Substitutions in a nanobody against a Micrococcaceae NUDIX domain-containing protein

Target sequence: MSIPTLLRESGEVHPPAECQPRAVVAVIVERHGRIALFRRSQSVGHDRGRWHCITGYLESGASPEEQAFVELREETGLTENDLTDFRPGTPLLLVDHRGDPWLVHTFTAVTPRRRLAINDEHDDFRWAAPSKVRRFSNRVAWLDQVLEAAKATPTLGTSS

Starting nanobody: EVQLVESGGGLVQAGGSLRLSCAASGSIANKLLLRWYRQAPGKQRELVASIYSGDYALYVDSVKGRFTISRDNAENTLYLQMNSLKPEDTAVYYCWDFSLSSSGERYWGQGTQVTVSS

Folding the sequences together gives this model.
């Protein structure tokens, strides 16, 4: 089951009492100040041909961080040893077209590697300056929210 | 083969402080995610704190403002500074390295006992 098209968070939208949010991870891959955008292939269930970041379902028993590394390995070929930085962003609560809630755990992963080994979920990738992401008019609707959430780093613990 | 060994636990009165250490046999400079967990008698092991590359740290609410996770890459050591200790902080504390768990199996050492008396 692929992740459906997600819509902007509304502060007024609450999940139904009998429905728990499904959880996903979303990972922004960076290199030298540029982000990787991945074109979703024709074999995926939603947002075919649209540009997005790395995403996947949070599997039972995995932490969001563990799932993020799994998705990175599967969708880009990057392992933990290929990263120079990895940090969490702010989670997002988004809804799909049915109004069902989705919890999106966001991350940024930094790599010096320019070449990525994409799998069959994507058919292309590009390194883009963040200021040029808006030029990808055919991008997944919630990509911009992930980009903003991933920049919002949690509090450092050493000074509080 | 990287090994993680916890130390620094002990008996302390409520309101006191302890500093836990987790010595690594290899470099931690490029580790992307390190954590402290704890397990009180009769309870499930729970996350206490995480530290990411770039020294971003997250804490569970019950310890926020009292505990500080840090690392010293030159010493290959992960730390947990625990201040304003409470009896409910009594537990065995474990350090954890994500890359050890990426082989599909988590490794837990013996941990270090922290006992906070009232």

The site on this NUDIX protein combines a helix carrying Glu65, Glu66, Phe69, Val70 and Arg73, a loop around Glu80, a strand from Thr84 to Pro88, and nearby Pro154. Numbering is sequential along each chain, with no antibody scheme. All structures and effects on binding are computed, and none has been tested experimentally. Each trial modifies the template, meaning the best nanobody so far.

Trial 1 is Leu58Glu in CDR2, and with it predicted binding comes out stronger than for the starting nanobody. The start has no reliable placement on the target, whereas this variant settles into one. Glu58 only grazes target Pro88, so its contacts do not explain the gain. It stays in the template.

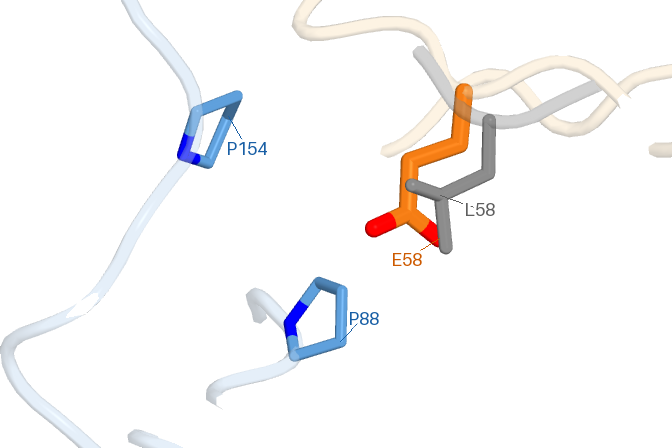
Leu58Glu near target Pro88 and Pro154, with the old side chain gray, the new one orange and target residues blue. In every panel, a dashed line is a polar contact in that particular model; the text goes by what most predictions agree on, which may be fewer bonds.

Trial 2 makes the mutant Tyr56Thr; predicted binding is greatly diminished. In the template, this CDR2 tyrosine rests against target Pro88 and Pro154, but with threonine no convincing complex forms. Aromatic rings stack well on prolines, and threonine is probably too short to reach both.

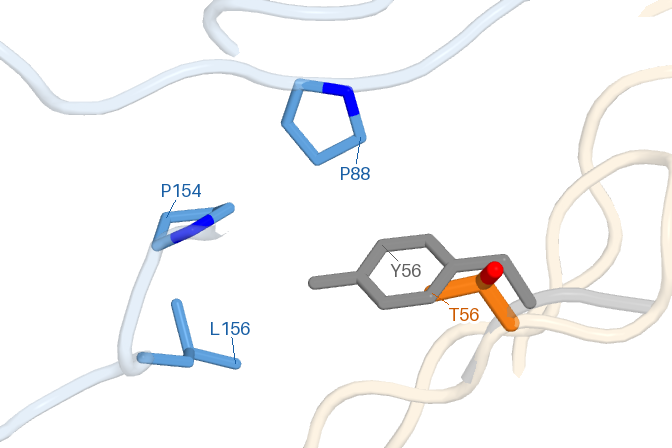
Tyr56Thr beside target Pro88, Pro154 and Leu156.

In trial 3, binding after Ser103Thr is predicted to be reduced. Ser103 in CDR3 has no persistent target contact, yet adding a methyl group leaves the nanobody's placement uncertain. The contacts offer no explanation.

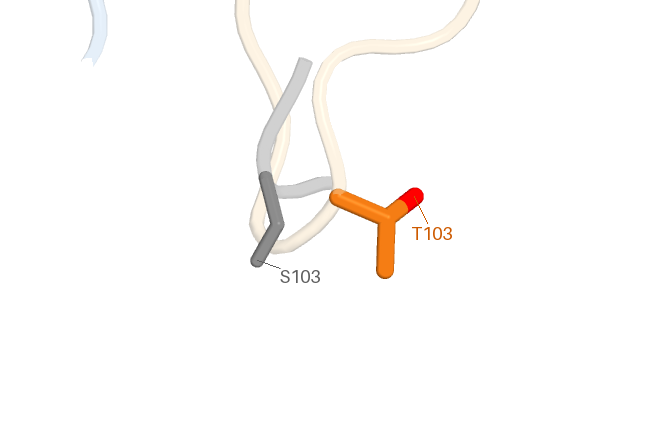
Ser103Thr, with no target residue close enough to draw.

The trial 4 mutant, with Leu32Gly, Tyr56Lys and Glu58Gly, is expected to bind far less avidly than the template. Leu32 in CDR1 nestles among target Phe69, Glu80, Leu83, Asp85 and Phe86, a pocket that glycine would leave empty. The variant also gives up the Tyr56 ring and Glu58, and any of these could account for its lack of a defined binding mode.

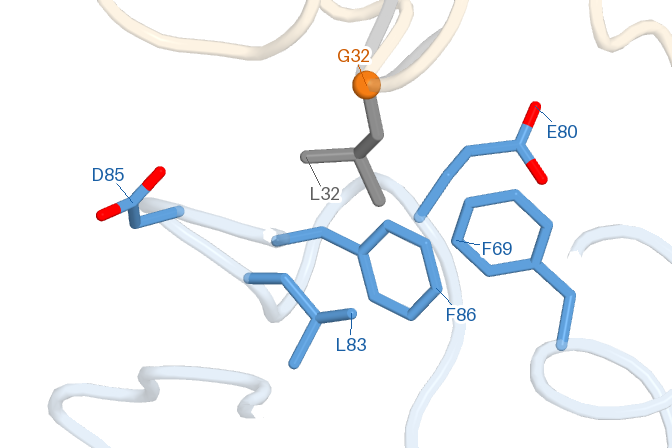
Leu32Gly laid onto the template's pose, among target Phe69, Leu83 and Phe86.

Trial 5 combines Leu33Phe, Ser53Gly and Leu100Ile, which together appear detrimental to modeled binding. In the template, Leu33 in CDR1 lies against target Glu65 and Phe69, Ser53 in CDR2 hydrogen-bonds to target Asp85 and the Phe86 backbone, and Leu100 in CDR3 covers target Phe69 and Val70. The variant cannot be placed reliably. Phenylalanine may crowd the helix and glycine removes a hydroxyl, but the effects are not separated.

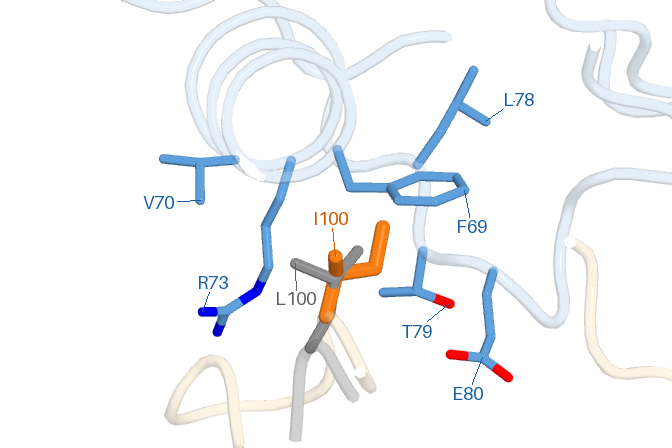
Leu100Ile beside target Phe69, Val70, Arg73 and Glu80.

With Leu32Ile and Arg106Gly in trial 6, computed binding comes out much weaker, and no clear complex remains. Arg106 in CDR3 normally forms a salt bridge with target Glu66 and a hydrogen bond to the target Gly61 backbone. Glycine removes that charged side chain, while isoleucine changes the shape offered to the pocket at binder position 32. Either could be costly.

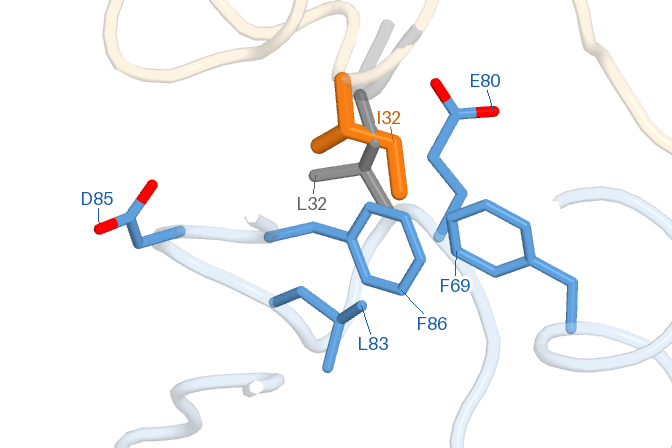
Leu32Ile among target Phe69, Leu83, Asp85 and Phe86.

Trial 7 makes the double mutant Asp55Gly and Leu100Thr; predicted binding is greatly enhanced. Thr100 keeps leucine's packing on target Phe69 and Val70 and its backbone hydrogen bonds to target Arg73 and Glu80. It adds packing against Arg73 and hydrogen bonds to both the side chain and backbone of Glu80, suggesting that a small polar residue suits this charged edge.

Elsewhere, binder Trp96 and Ser99 gain hydrogen bonds to target Glu66 and Glu80 respectively, and binder Phe98 meets target Val70. Binder Lys31 loses its salt bridge to target Glu80, and binder Ser53 its bond to the target Phe86 backbone. Position 55 in CDR2 makes no lasting contact either way, though removing a negative charge near an acidic site may help. Both substitutions enter the template.

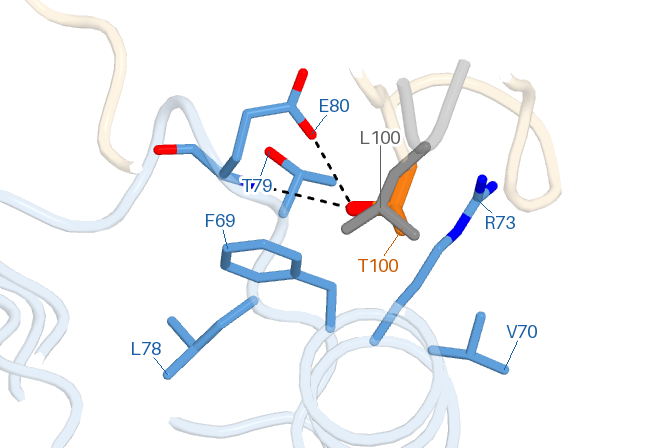
Leu100Thr beside target Phe69, Val70, Arg73 and Glu80.

In trial 8, binding after Tyr56Leu, Ser99Lys and Arg106Leu is predicted to be sharply reduced, with no dependable placement. The variant removes the ring lying on target Pro88 and Pro154, the serine bonded to target Glu80 and the salt bridge to target Glu66. Lysine could in principle pair with Glu80, but nothing suggests that it compensates.

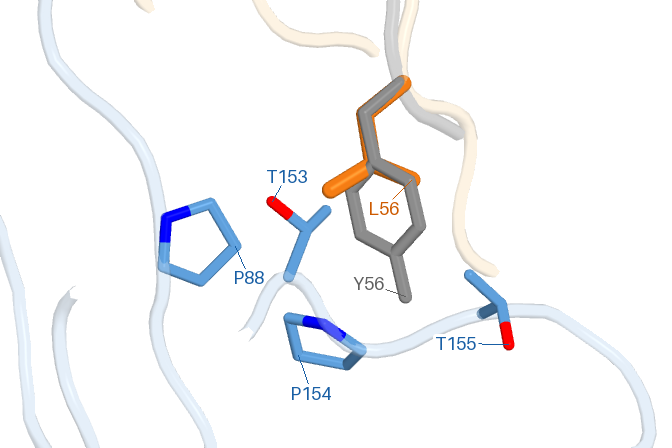
Tyr56Leu laid onto the template's pose, near target Pro88, Thr153 and Pro154.

The trial 9 mutant, with Leu32Ile, Leu33Ile and Ser103Asn, is expected to bind much less avidly. Both CDR1 leucines touch target Phe69 in the template, while Ser103 only brushes target Arg73. The variant has no settled orientation. Isoleucine branches closer to the backbone than leucine and may fit poorly despite similar hydrophobicity, although Asn103 could also contribute.

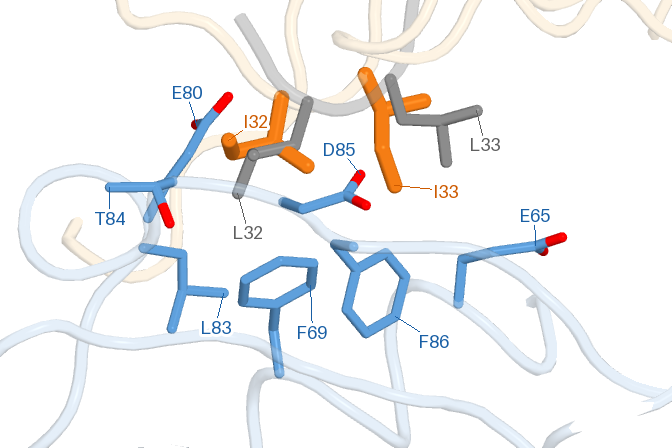
Leu32Ile and Leu33Ile near target Glu65, Phe69, Leu83 and Phe86.

Trial 10 pairs Ser102Gln with Arg106Ser, which appears highly detrimental to modeled binding and leaves the complex undefined. Ser102 in CDR3 bonds to target Arg73 through its own backbone, something glutamine could also do. That makes the lost salt bridge from Arg106 to target Glu66 the likelier cause, though it is not tested alone.

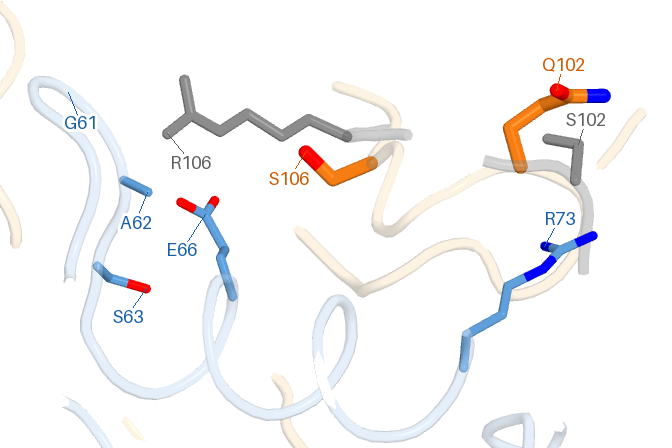
Arg106Ser and Ser102Gln near target Gly61, Glu66 and Arg73.

With Ala57Thr and Thr100Leu in trial 11, predicted binding comes out far weaker than for the template. The nanobody still docks, with Leu100 touching target Phe69 and Thr79 and keeping the backbone bond to target Arg73. However, the hydrogen bonds from binder positions 99 and 100 to target Glu80 all disappear, which plausibly explains the drop. Thr57 in CDR2 adds only a glancing contact with target Gly157, where alanine has no steady partner.

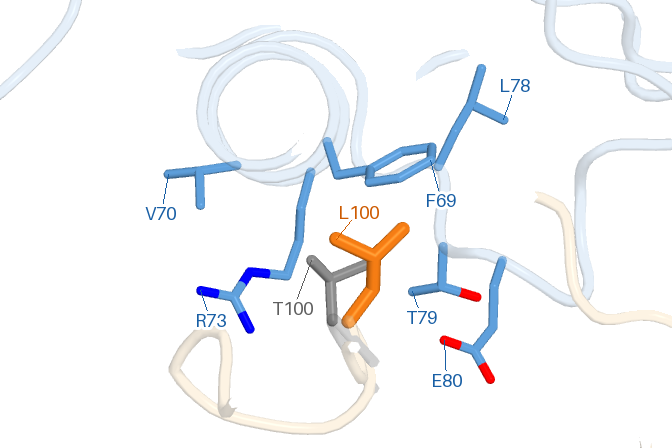
Thr100Leu beside target Phe69, Arg73, Thr79 and Glu80.

Trial 12 makes the triple mutant Tyr52Leu, Ser53Asp and Ser102Arg; computed binding is severely diminished, and no credible placement emerges. Tyr52 in CDR2 hydrogen-bonds to target Glu65 and packs against it, Phe86 and Pro88, whereas leucine has neither hydroxyl nor ring. Asp53 would also put a negative charge beside serine's partner, target Asp85, so repulsion may add to the damage.

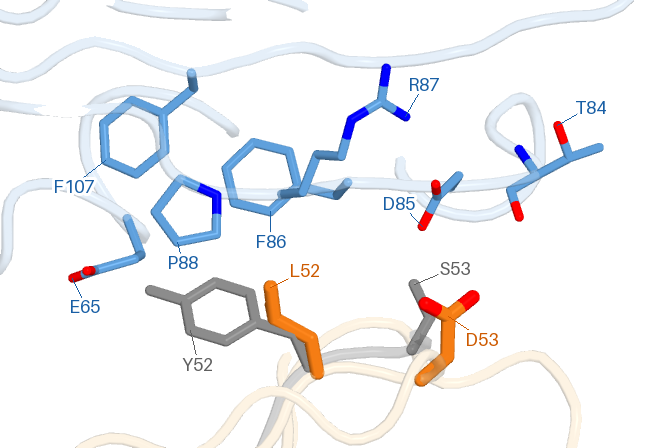
Tyr52Leu and Ser53Asp laid onto the template's pose, near target Glu65, Asp85, Phe86 and Pro88.

In trial 13, binding after Leu32Ile, Tyr52Phe and Ser103Thr is predicted to be greatly reduced, again without a clear binding mode. Phe52 keeps the ring but lacks the hydroxyl for bonding to target Glu65. That need not be the whole cause, since Ser103Thr is unfavorable alone on an earlier template and Ile32 may fit its pocket poorly.

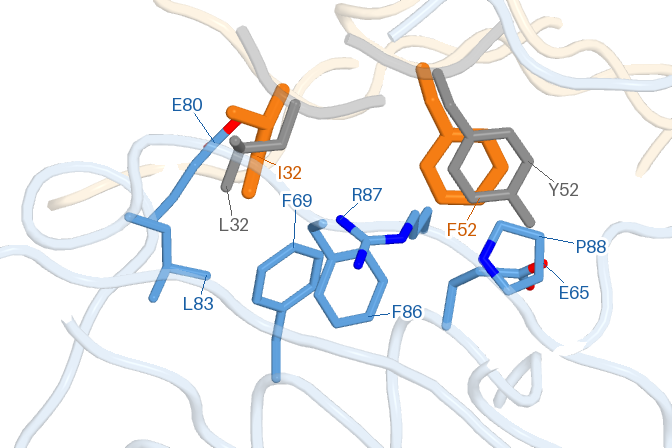
Leu32Ile and Tyr52Phe near target Glu65, Phe69, Phe86 and Pro88.

The trial 14 mutant, with Ser53Asn, Thr100Ile and Ser103Gly, is expected to bind more avidly than the template. Asn53 keeps the hydrogen bond to target Asp85, packs against it and reaches the target backbone at Thr84 and Phe86. An amide both donates and accepts hydrogen bonds, which probably suits this exposed strand. Ile100 gives up threonine's hydroxyl but keeps its backbone bonds to target Arg73 and Glu80, packing against both as well as Phe69 and Thr79. Gly103, like serine, only skims target Arg73.

Binder Ser101 gains packing on target Thr79 and a backbone bond to Glu80, and binder Asn30 bonds to target Asn81. Binder Ser99 and Ser102 lose their bonds to target Glu80 and Arg73 respectively. Ile100 also occurs in the unfavorable trial 5, so credit belongs to the combination, and all three substitutions carry forward.

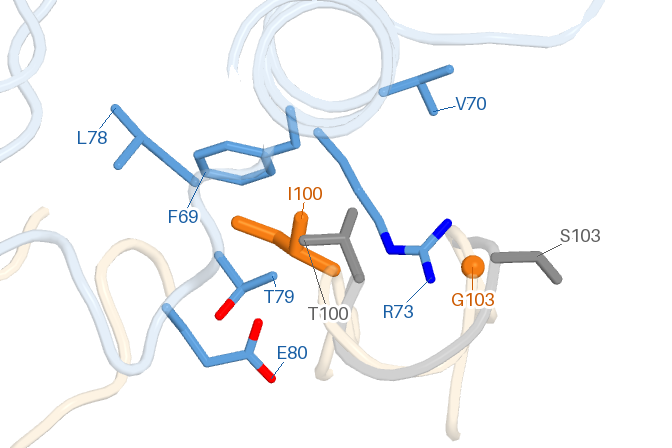
Thr100Ile and Ser103Gly near target Phe69, Arg73, Thr79 and Glu80.

Trial 15 pairs Leu32Met with Ser101Ile, which appears largely inconsequential for predicted binding. Flexible Met32 keeps leucine's pocket contacts and adds target Thr84. Ile101 loses serine's side-chain bond to target Glu80 but packs against that residue and gains a backbone bond to target Arg73, while binder Tyr56 picks up target Thr158. These exchanges may roughly cancel, and the template stays unchanged.

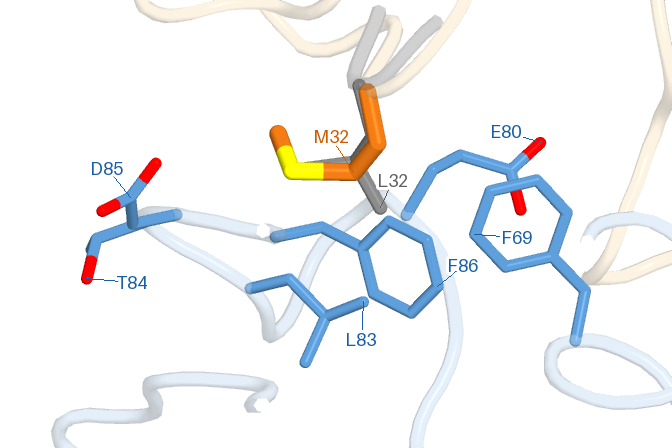
Leu32Met among target Phe69, Leu83, Thr84 and Phe86.

The best design overall comes from trial 14 and is predicted to bind far better than the start. It carries Ser53Asn, Asp55Gly, Leu58Glu, Leu100Ile and Ser103Gly.

Final nanobody: EVQLVESGGGLVQAGGSLRLSCAASGSIANKLLLRWYRQAPGKQRELVASIYNGGYAEYVDSVKGRFTISRDNAENTLYLQMNSLKPEDTAVYYCWDFSISSGGERYWGQGTQVTVSS

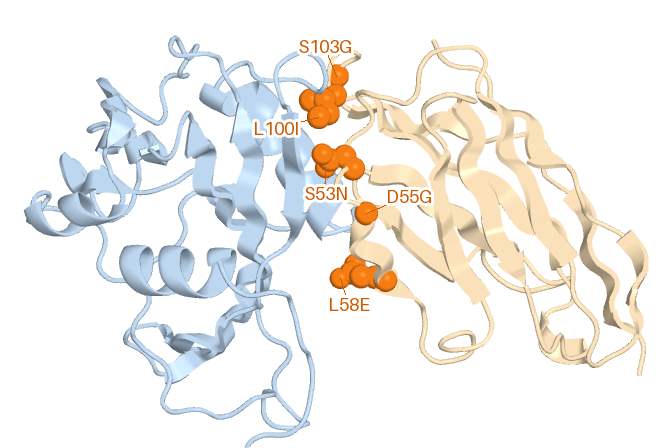
The final complex, with the target pale blue, the nanobody pale orange and side chains that differ from the start as orange spheres.

The predictions favor a hydrophobic center around target Phe69, supplied by binder Leu32, Leu33 and Phe98, with methionine apparently tolerated at 32. In CDR2 they favor tyrosines at 52 and 56 against target Pro88, and a neutral hydrogen-bonding residue at 53 along the strand. In CDR3, threonine or isoleucine at 100 features in the better designs, together with a loop that hydrogen-bonds to target Arg73 and Glu80. Binder Arg35 and Arg106 supply positive partners for target Glu65 and Glu66. Binder Glu58 is preferred to leucine for unclear reasons, despite ending up near the like charge of target Glu65.

The predictions disfavor threonine at binder positions 56 and 103. On the less direct evidence of combined substitutions, they also argue against removing the binder's Arg106 or Tyr52 hydroxyl, placing an acid at 53, using isoleucine at 32 or 33, and returning to leucine at 100.